Scientist: The target is glutaredoxin 2 from an unclassified Nocardioides: MPLIPPVHHSAGTPATGSQPAAAMRVTVVESEACHFCEDALAALSGFAQDHEFALDVVDIRSQTGQALVQRHRPSLTPLVLVDGEFFSQGRLPRRKFAKLLTARGLDG

The starting nanobody, numbered sequentially along its chain, is: EVQLVESGGGVVQPGGSLRLSCVASRIIDYLPLIAWYRQTPGNQRDWLATIRSNGGTYYADSVKGRFTVSRDNAKNTVYLQMNSLRPEDTALYYCRDLGRMYWGQGTLVTVSS

Computed backbone of the complex, before any changes:
Amino acid sequence: MPLIPPVHHSAGTPATGSQPAAAMRVTVVESEACHFCEDALAALSGFAQDHEFALDVVDIRSQTGQALVQRHRPSLTPLVLVDGEFFSQGRLPRRKFAKLLTARGLDG
Amino acid sequence: EVQLVESGGGVVQPGGSLRLSCVASRIIDYLPLIAWYRQTPGNQRDWLATIRSNGGTYYADSVKGRFTVSRDNAKNTVYLQMNSLRPEDTALYYCRDLGRMYWGQGTLVTVSS
């Protein structure tokens, strides 16, 4: 069995008190030809090696991407959201993201 | 329910090449964000490469130039081409659906003379 346990999206056991915490969801709203978007996705892929969170990528031109831009009004891409709330724009702040993982108990 | 199945692992000599495959068992047209990781015995998991549904790719510095991630949408498969293999590449290799947090079962690669 691998040393890193698999993450299950299914509900935990019906037994008392054993439900896992809700998974953190990170959303990256990206534009085309975006160096900072590539940097953010590489960094987040690396963070996911030891930390359990879901990662979505949304094209800024898509219906969902446009709705997120209208809501959050970023001046730079990528727009990064954590659980639907603004986290950053432009270059991903790695130290800030690492601190968030620690605060959420996701530092592995 | 989606499961990911890795295959293509085996024993190879240093300097050799190997291609790993990652196939989704049910929902095959939508592997939107797939990454490869590896784990050596007694060590933490290492991220290797990520591929998006549009074909965009990203690599860890440790494998850049030696490993290539790709996809074949007709086969709903993501590949990891590993070239110039070294003994330190010996590991259990996993694919992961980053959007759904699914892991594959792993496929073992051994690089030894």

Colleague: Every structure, gain, loss and neutral effect here is a computational estimate rather than a measurement.

Scientist: What do Arg52Lys and Tyr58Arg do in the binder's CDR2?

Colleague: They are predicted to stabilize the complex, and this variant becomes the working design. Lys52 keeps the salt bridge to target Glu30 and adds packing against Glu30 and Leu41. Arg58 gives up target Ala42 but pairs with Glu38. The pose shifts, bringing binder Leu33 and Thr50 against target Leu41. Either substitution could be responsible.

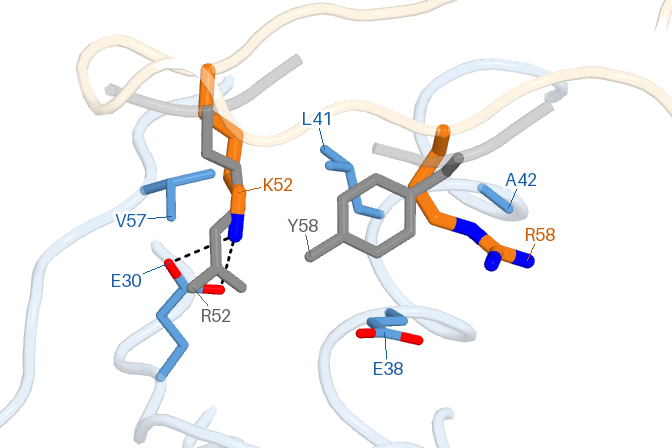
Arg52Lys and Tyr58Arg, with old side chains gray, new ones orange, and target residues, including Glu30, Glu38 and Leu41, blue. Only one of the repeated predictions is pictured each time, with dashes for its possible hydrogen bonds; the text follows the consensus of the predictions, so the two can differ.

Scientist: And Met101Trp, in CDR3?

Colleague: That is expected to hurt badly. Tryptophan retains methionine's contacts with target Ala23, Glu52, Phe53 and Ala54 and reaches Pro20, but the binder moves and its Arg96 loses a salt bridge to target Glu52. The ring may be too bulky here.

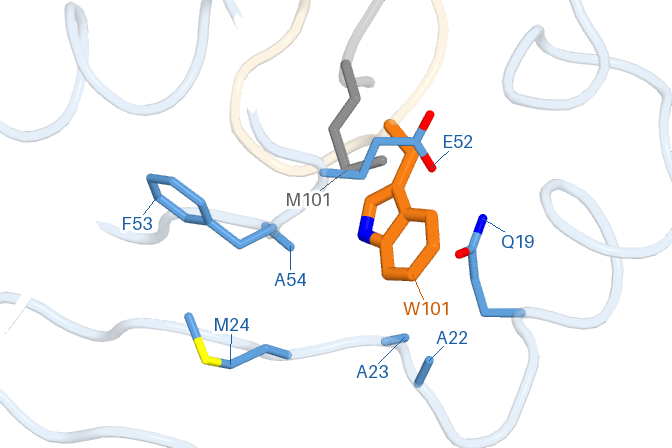
Met101Trp beside target Ala23, Glu52, Phe53 and Ala54.

Scientist: What about Tyr30His in CDR1?

Colleague: Predicted stability hardly changes, so Tyr30 stays. Neither ring makes a lasting target contact, although the pose shifts and binder Leu33 leaves target Leu41.

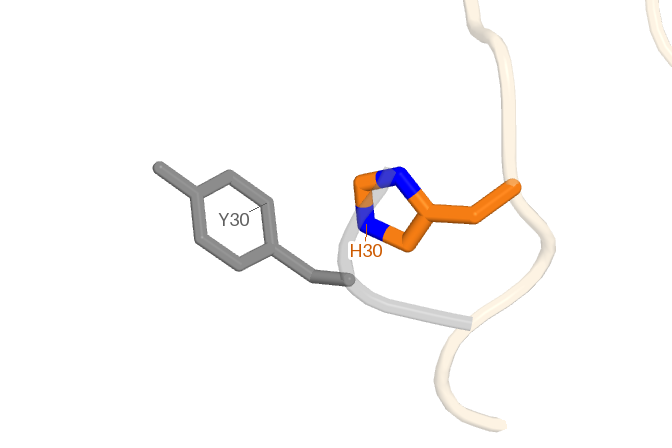
Tyr30His, with the old binder overlaid on the new pose and no target residue nearby.

Scientist: How do Thr57Ala and Gly99Thr fare?

Colleague: The pair is expected to help, and both carry forward. In CDR3, Gly99's backbone hydrogen bond to target Arg25 gives way to a bond from Thr99 to the target's Leu55 backbone. As the pose adjusts, binder Arg45 gains a hydrogen bond to the backbone of target Gln49, while binder Leu33 loses target Leu41. Position 57 in CDR2 has no consistent contact either way, but its contribution cannot be excluded.

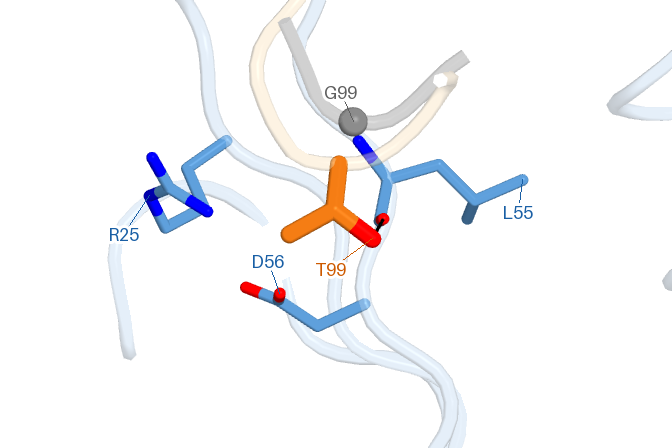
Gly99Thr with target Arg25, Leu55 and Asp56.

Scientist: Next door in CDR3, what does Leu98Gly do?

Colleague: It is predicted to destabilize the complex severely. Leu98 rests against Leu55 in a target strand, and their backbones hydrogen-bond. With glycine, no reliable binding arrangement emerges. Losing the side chain and loosening the loop may undermine that pairing.

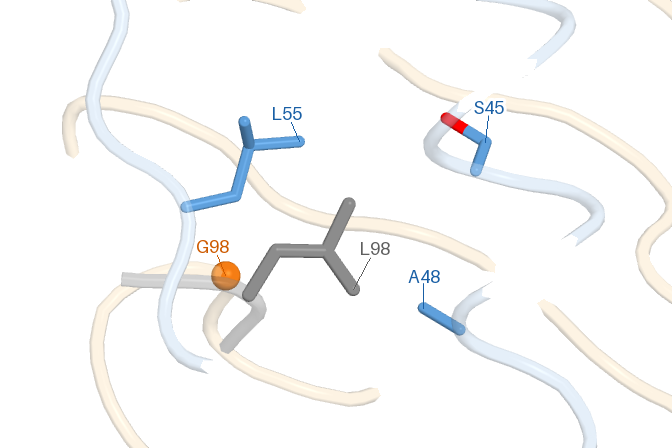
Leu98Gly placed on the earlier pose, near target Ser45, Ala48 and Leu55.

Scientist: Suppose Lys52Ser comes with Met101Ile?

Colleague: Together they are expected to hurt greatly. Ser52 loses lysine's contacts with target Glu30 and Leu41, salt bridge included, while Ile101 still covers target Glu52, Phe53 and Ala54. Binder Arg96 also loses its salt bridge, and Thr50 and Arg58 lose some packing. The missing charge pairs are a plausible cause, though neither substitution is isolated.

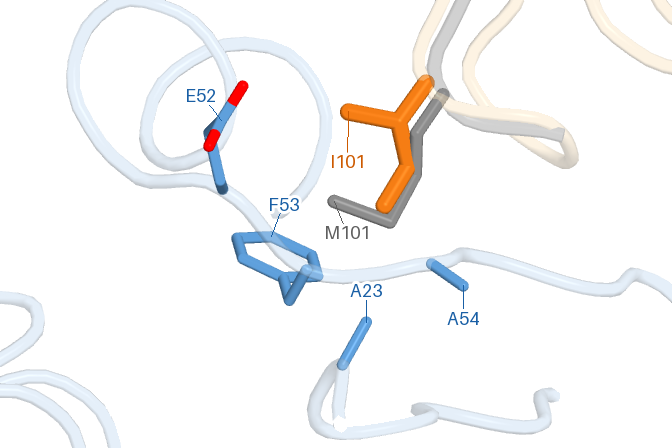
Met101Ile with target Ala23, Glu52, Phe53 and Ala54.

Scientist: What happens with Thr50Val and Leu98Phe?

Colleague: This variant is predicted to destabilize the complex. In CDR2, valine still touches target Leu41 but lacks threonine's hydroxyl for bonding to target Ser45. Phe98 keeps the Leu55 interactions and adds target Ser45 and Ala48. The shifted pose gains other contacts too, but binder Thr99 loses its hydrogen bond. The additions apparently fail to repay the losses.

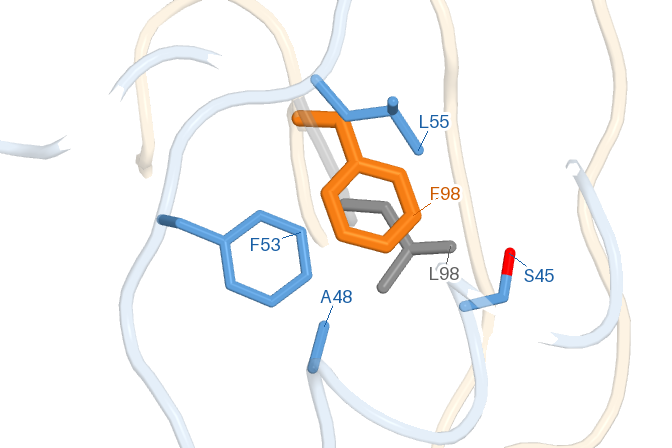
Leu98Phe among target Ser45, Ala48, Phe53 and Leu55.

Scientist: And Lys52Ser with Leu98Lys?

Colleague: Strong destabilization is predicted, with no trustworthy pose to inspect. Serine cannot form the salt bridge to target Glu30, and lysine puts a charge where leucine met the nonpolar target Leu55. Either could be costly.

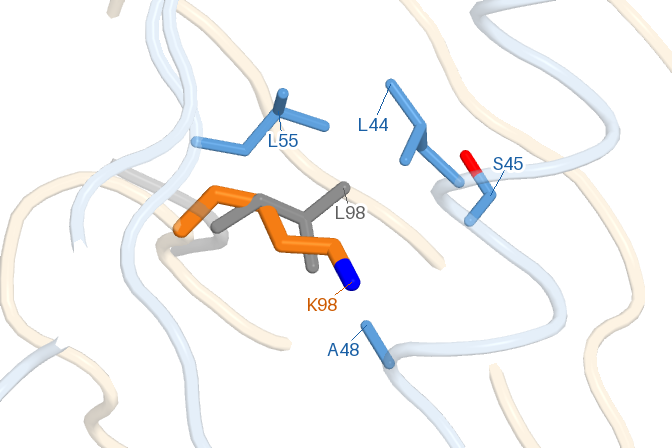
Leu98Lys placed on the earlier pose, near target Leu44, Ser45, Ala48 and Leu55.

Scientist: What does Arg58Val do alone?

Colleague: It is predicted to stabilize the complex, and it joins the working design. Valine surrenders the salt bridge to target Glu38 but nestles against Glu38, Leu41 and now Ala42, while binder Leu33 regains target Leu41. A compact, nonpolar side chain seems to suit this helix face better than a long, charged one.

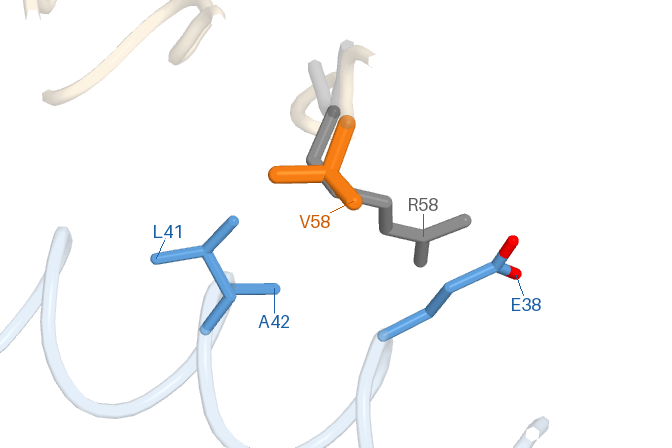
Arg58Val against target Glu38, Leu41 and Ala42.

Scientist: What about Val58Tyr, restoring the starting residue?

Colleague: It is expected to hurt. Tyrosine touches target Glu38 and Leu41 but misses Ala42, which it did reach in the starting design. The ring may fit less well in this setting.

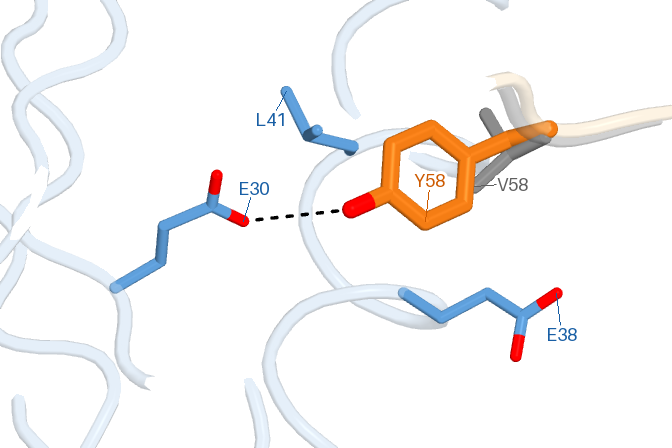
Val58Tyr near target Glu30, Glu38 and Leu41, with the old binder overlaid on the new pose.

Scientist: And Val58Asn with Arg96Lys?

Colleague: Their predicted effect is neutral, so neither is kept. Asn58 trades valine's packing for a hydrogen bond to the target's Glu38 backbone. In CDR3, Lys96 preserves the salt bridge to target Glu52 and the bond to Ala48's backbone. New contacts from binder Leu98 to target Ser45, and binder Trp103 to target Gln49 and Glu52, may offset the lost packing.

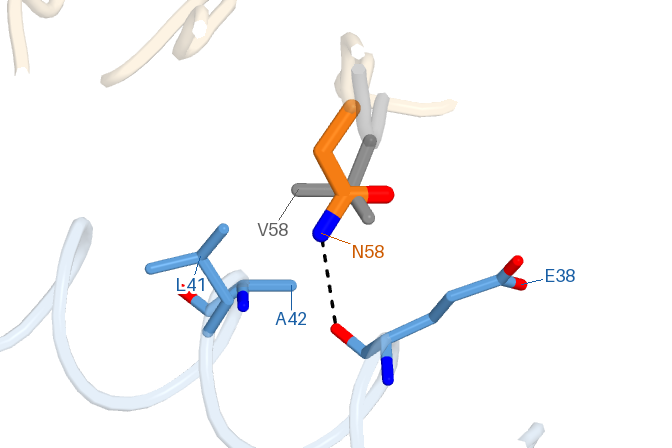
Val58Asn beside target Glu38, Leu41 and Ala42.

Scientist: How about Ser53Glu and Asn54Ser in CDR2?

Colleague: They are expected neither to help nor to hurt, and are set aside. Neither position steadily engages the target, before or after.

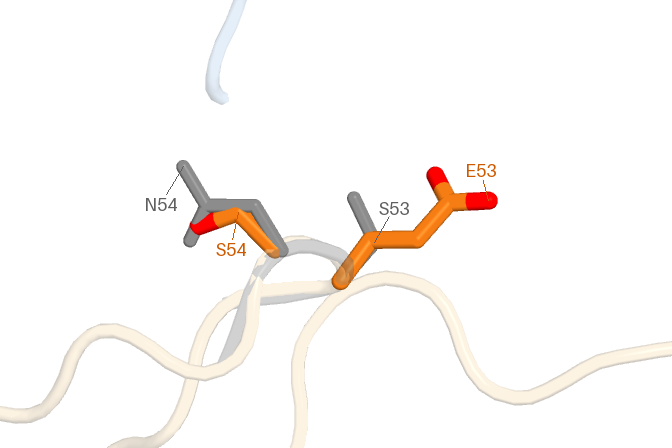
Ser53Glu and Asn54Ser, with the old binder overlaid on the new pose and no target residue nearby.

Scientist: What comes of Val58Leu with Leu98Ile?

Colleague: The combination is predicted to destabilize the complex. Leu58 keeps target Glu38 and Leu41 but loses Ala42. Ile98 preserves the interactions with target Leu55 and adds Ser45. The pose shifts, and binder Leu33, Thr50 and Lys52 all come off target Leu41, suggesting that shape matters even among similar hydrophobic residues.

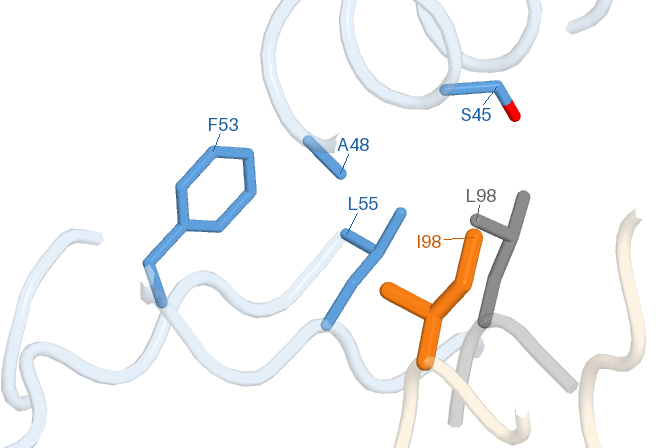
Leu98Ile with target Ser45, Ala48, Phe53 and Leu55.

Scientist: And Val58Ile with Tyr102Phe?

Colleague: Expected stability is about the same, so the working design stands. Isoleucine, beta-branched like valine, retains target Glu38, Leu41 and Ala42 despite a shifted pose. Position 102 in CDR3 has no persistent contact with either ring.

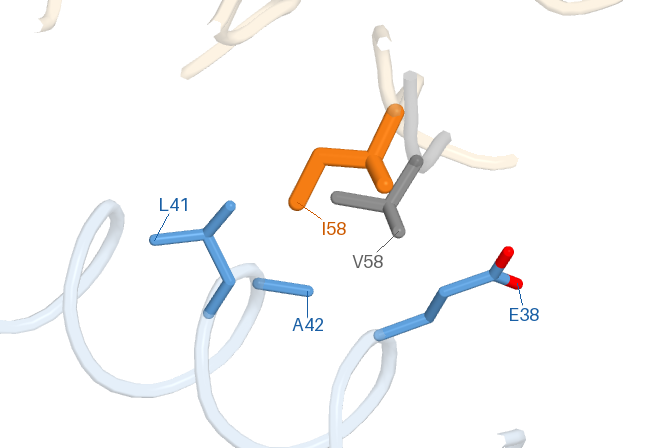
Val58Ile against target Glu38, Leu41 and Ala42.

Scientist: What does Tyr102Phe do by itself?

Colleague: It is predicted to leave stability essentially unchanged, and is not adopted. Neither residue holds a target contact, so the hydroxyl appears dispensable.

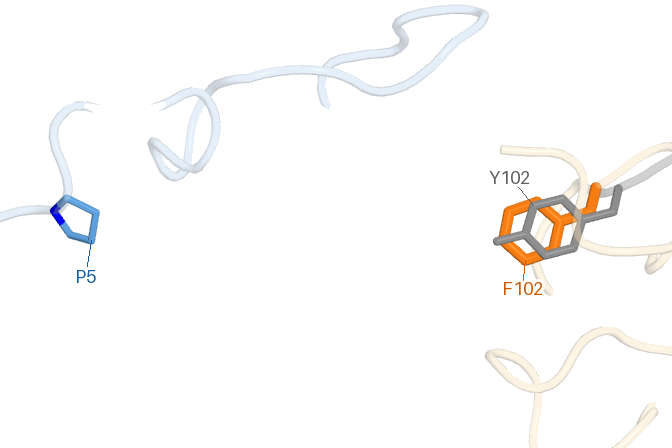
Tyr102Phe with target Pro5.

Scientist: What about Asp29Tyr with Met101Gly?

Colleague: Little difference is expected, and the working design stays. Position 29 in CDR1 makes no steady contact either way. Gly101 sheds methionine's packing against target Ala23, Glu52, Phe53 and Ala54, and the pose moves. The contacts do not explain why that loss is tolerated.

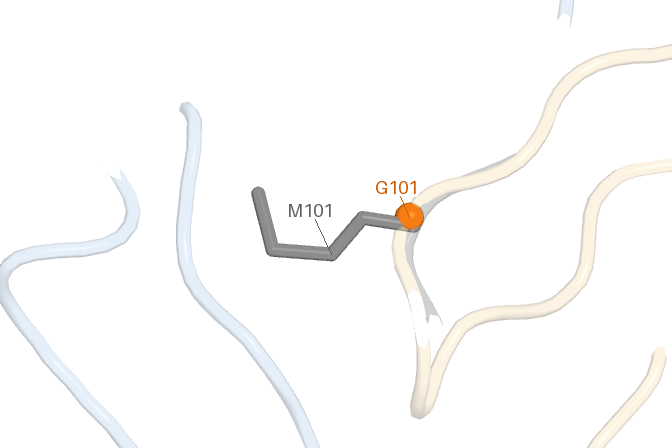
Met101Gly, with the old binder overlaid on the new pose and no target residue close enough to show.

Scientist: And Leu33Asp with Tyr102Arg?

Colleague: They are predicted to destabilize the complex sharply. Leu33 in CDR1 lies against target Leu41, Leu55 and Val57, whereas aspartate, in a shifted pose, only grazes Leu55, Asp56 and Val57. Position 102 still lacks a lasting contact. A carboxylate beside hydrophobic residues and target Asp56 is the likelier problem, though the pair cannot be separated.

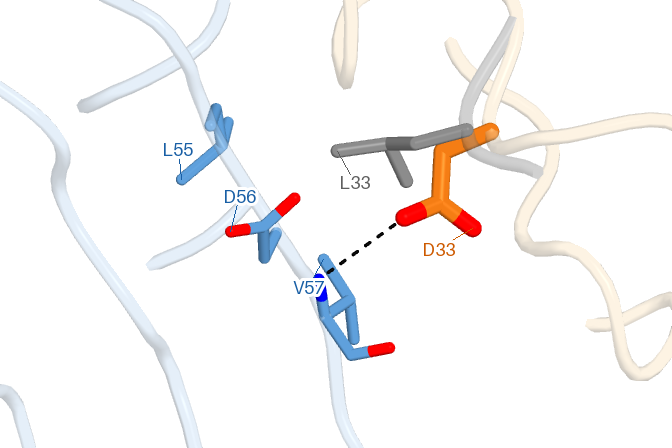
Leu33Asp near target Leu55, Asp56 and Val57, with the old binder overlaid on the new pose.

Scientist: Which design comes out best overall?

Colleague: The one carrying Arg52Lys, Thr57Ala, Tyr58Val and Gly99Thr, predicted to form a far more stable complex than the starting design: EVQLVESGGGVVQPGGSLRLSCVASRIIDYLPLIAWYRQTPGNQRDWLATIKSNGGAVYADSVKGRFTVSRDNAKNTVYLQMNSLRPEDTALYYCRDLTRMYWGQGTLVTVSS

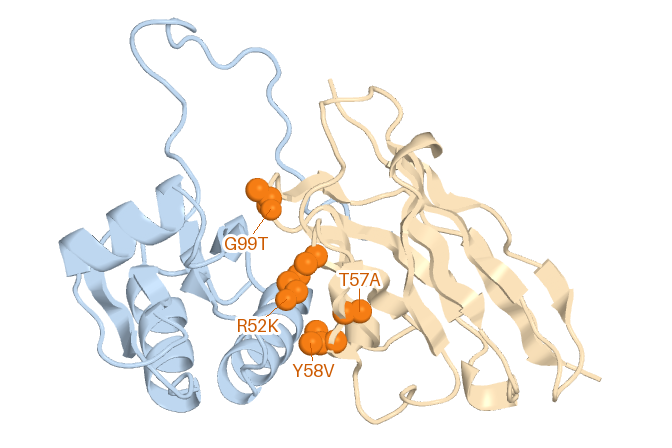
The final complex, with the target pale blue, the binder pale orange, and side chains that differ from the start as orange spheres.

Scientist: What does this target want from a binder?

Colleague: The predictions favor well-fitted hydrophobic contact across the target's helix and strand. Binder Leu33 covers target Leu41, Leu55 and Val57, while binder Leu98 meets Leu55 through both side chain and backbone. At binder position 58, valine or isoleucine suits target Glu38, Leu41 and Ala42, with asparagine tolerated alongside Lys96.

Around that patch, they favor positive side chains at binder positions 52 and 96, facing target Glu30 and Glu52, and threonines at 50 and 99, bonding to target Ser45 and the Leu55 backbone. Binder framework residues Tyr37, Arg45 and Trp47 also hold the helix around Ser45 and Gln49, though no variant tests them.

They disfavor glycine at binder position 98, tryptophan at 101, and arginine or tyrosine in place of Val58. Paired substitutions also suggest avoiding charge at 33 or 98, serine at 52, and loss of the hydroxyl at 50. Extra contacts alone are a poor guide, because a larger side chain can gain them while existing hydrogen bonds and salt bridges slip away.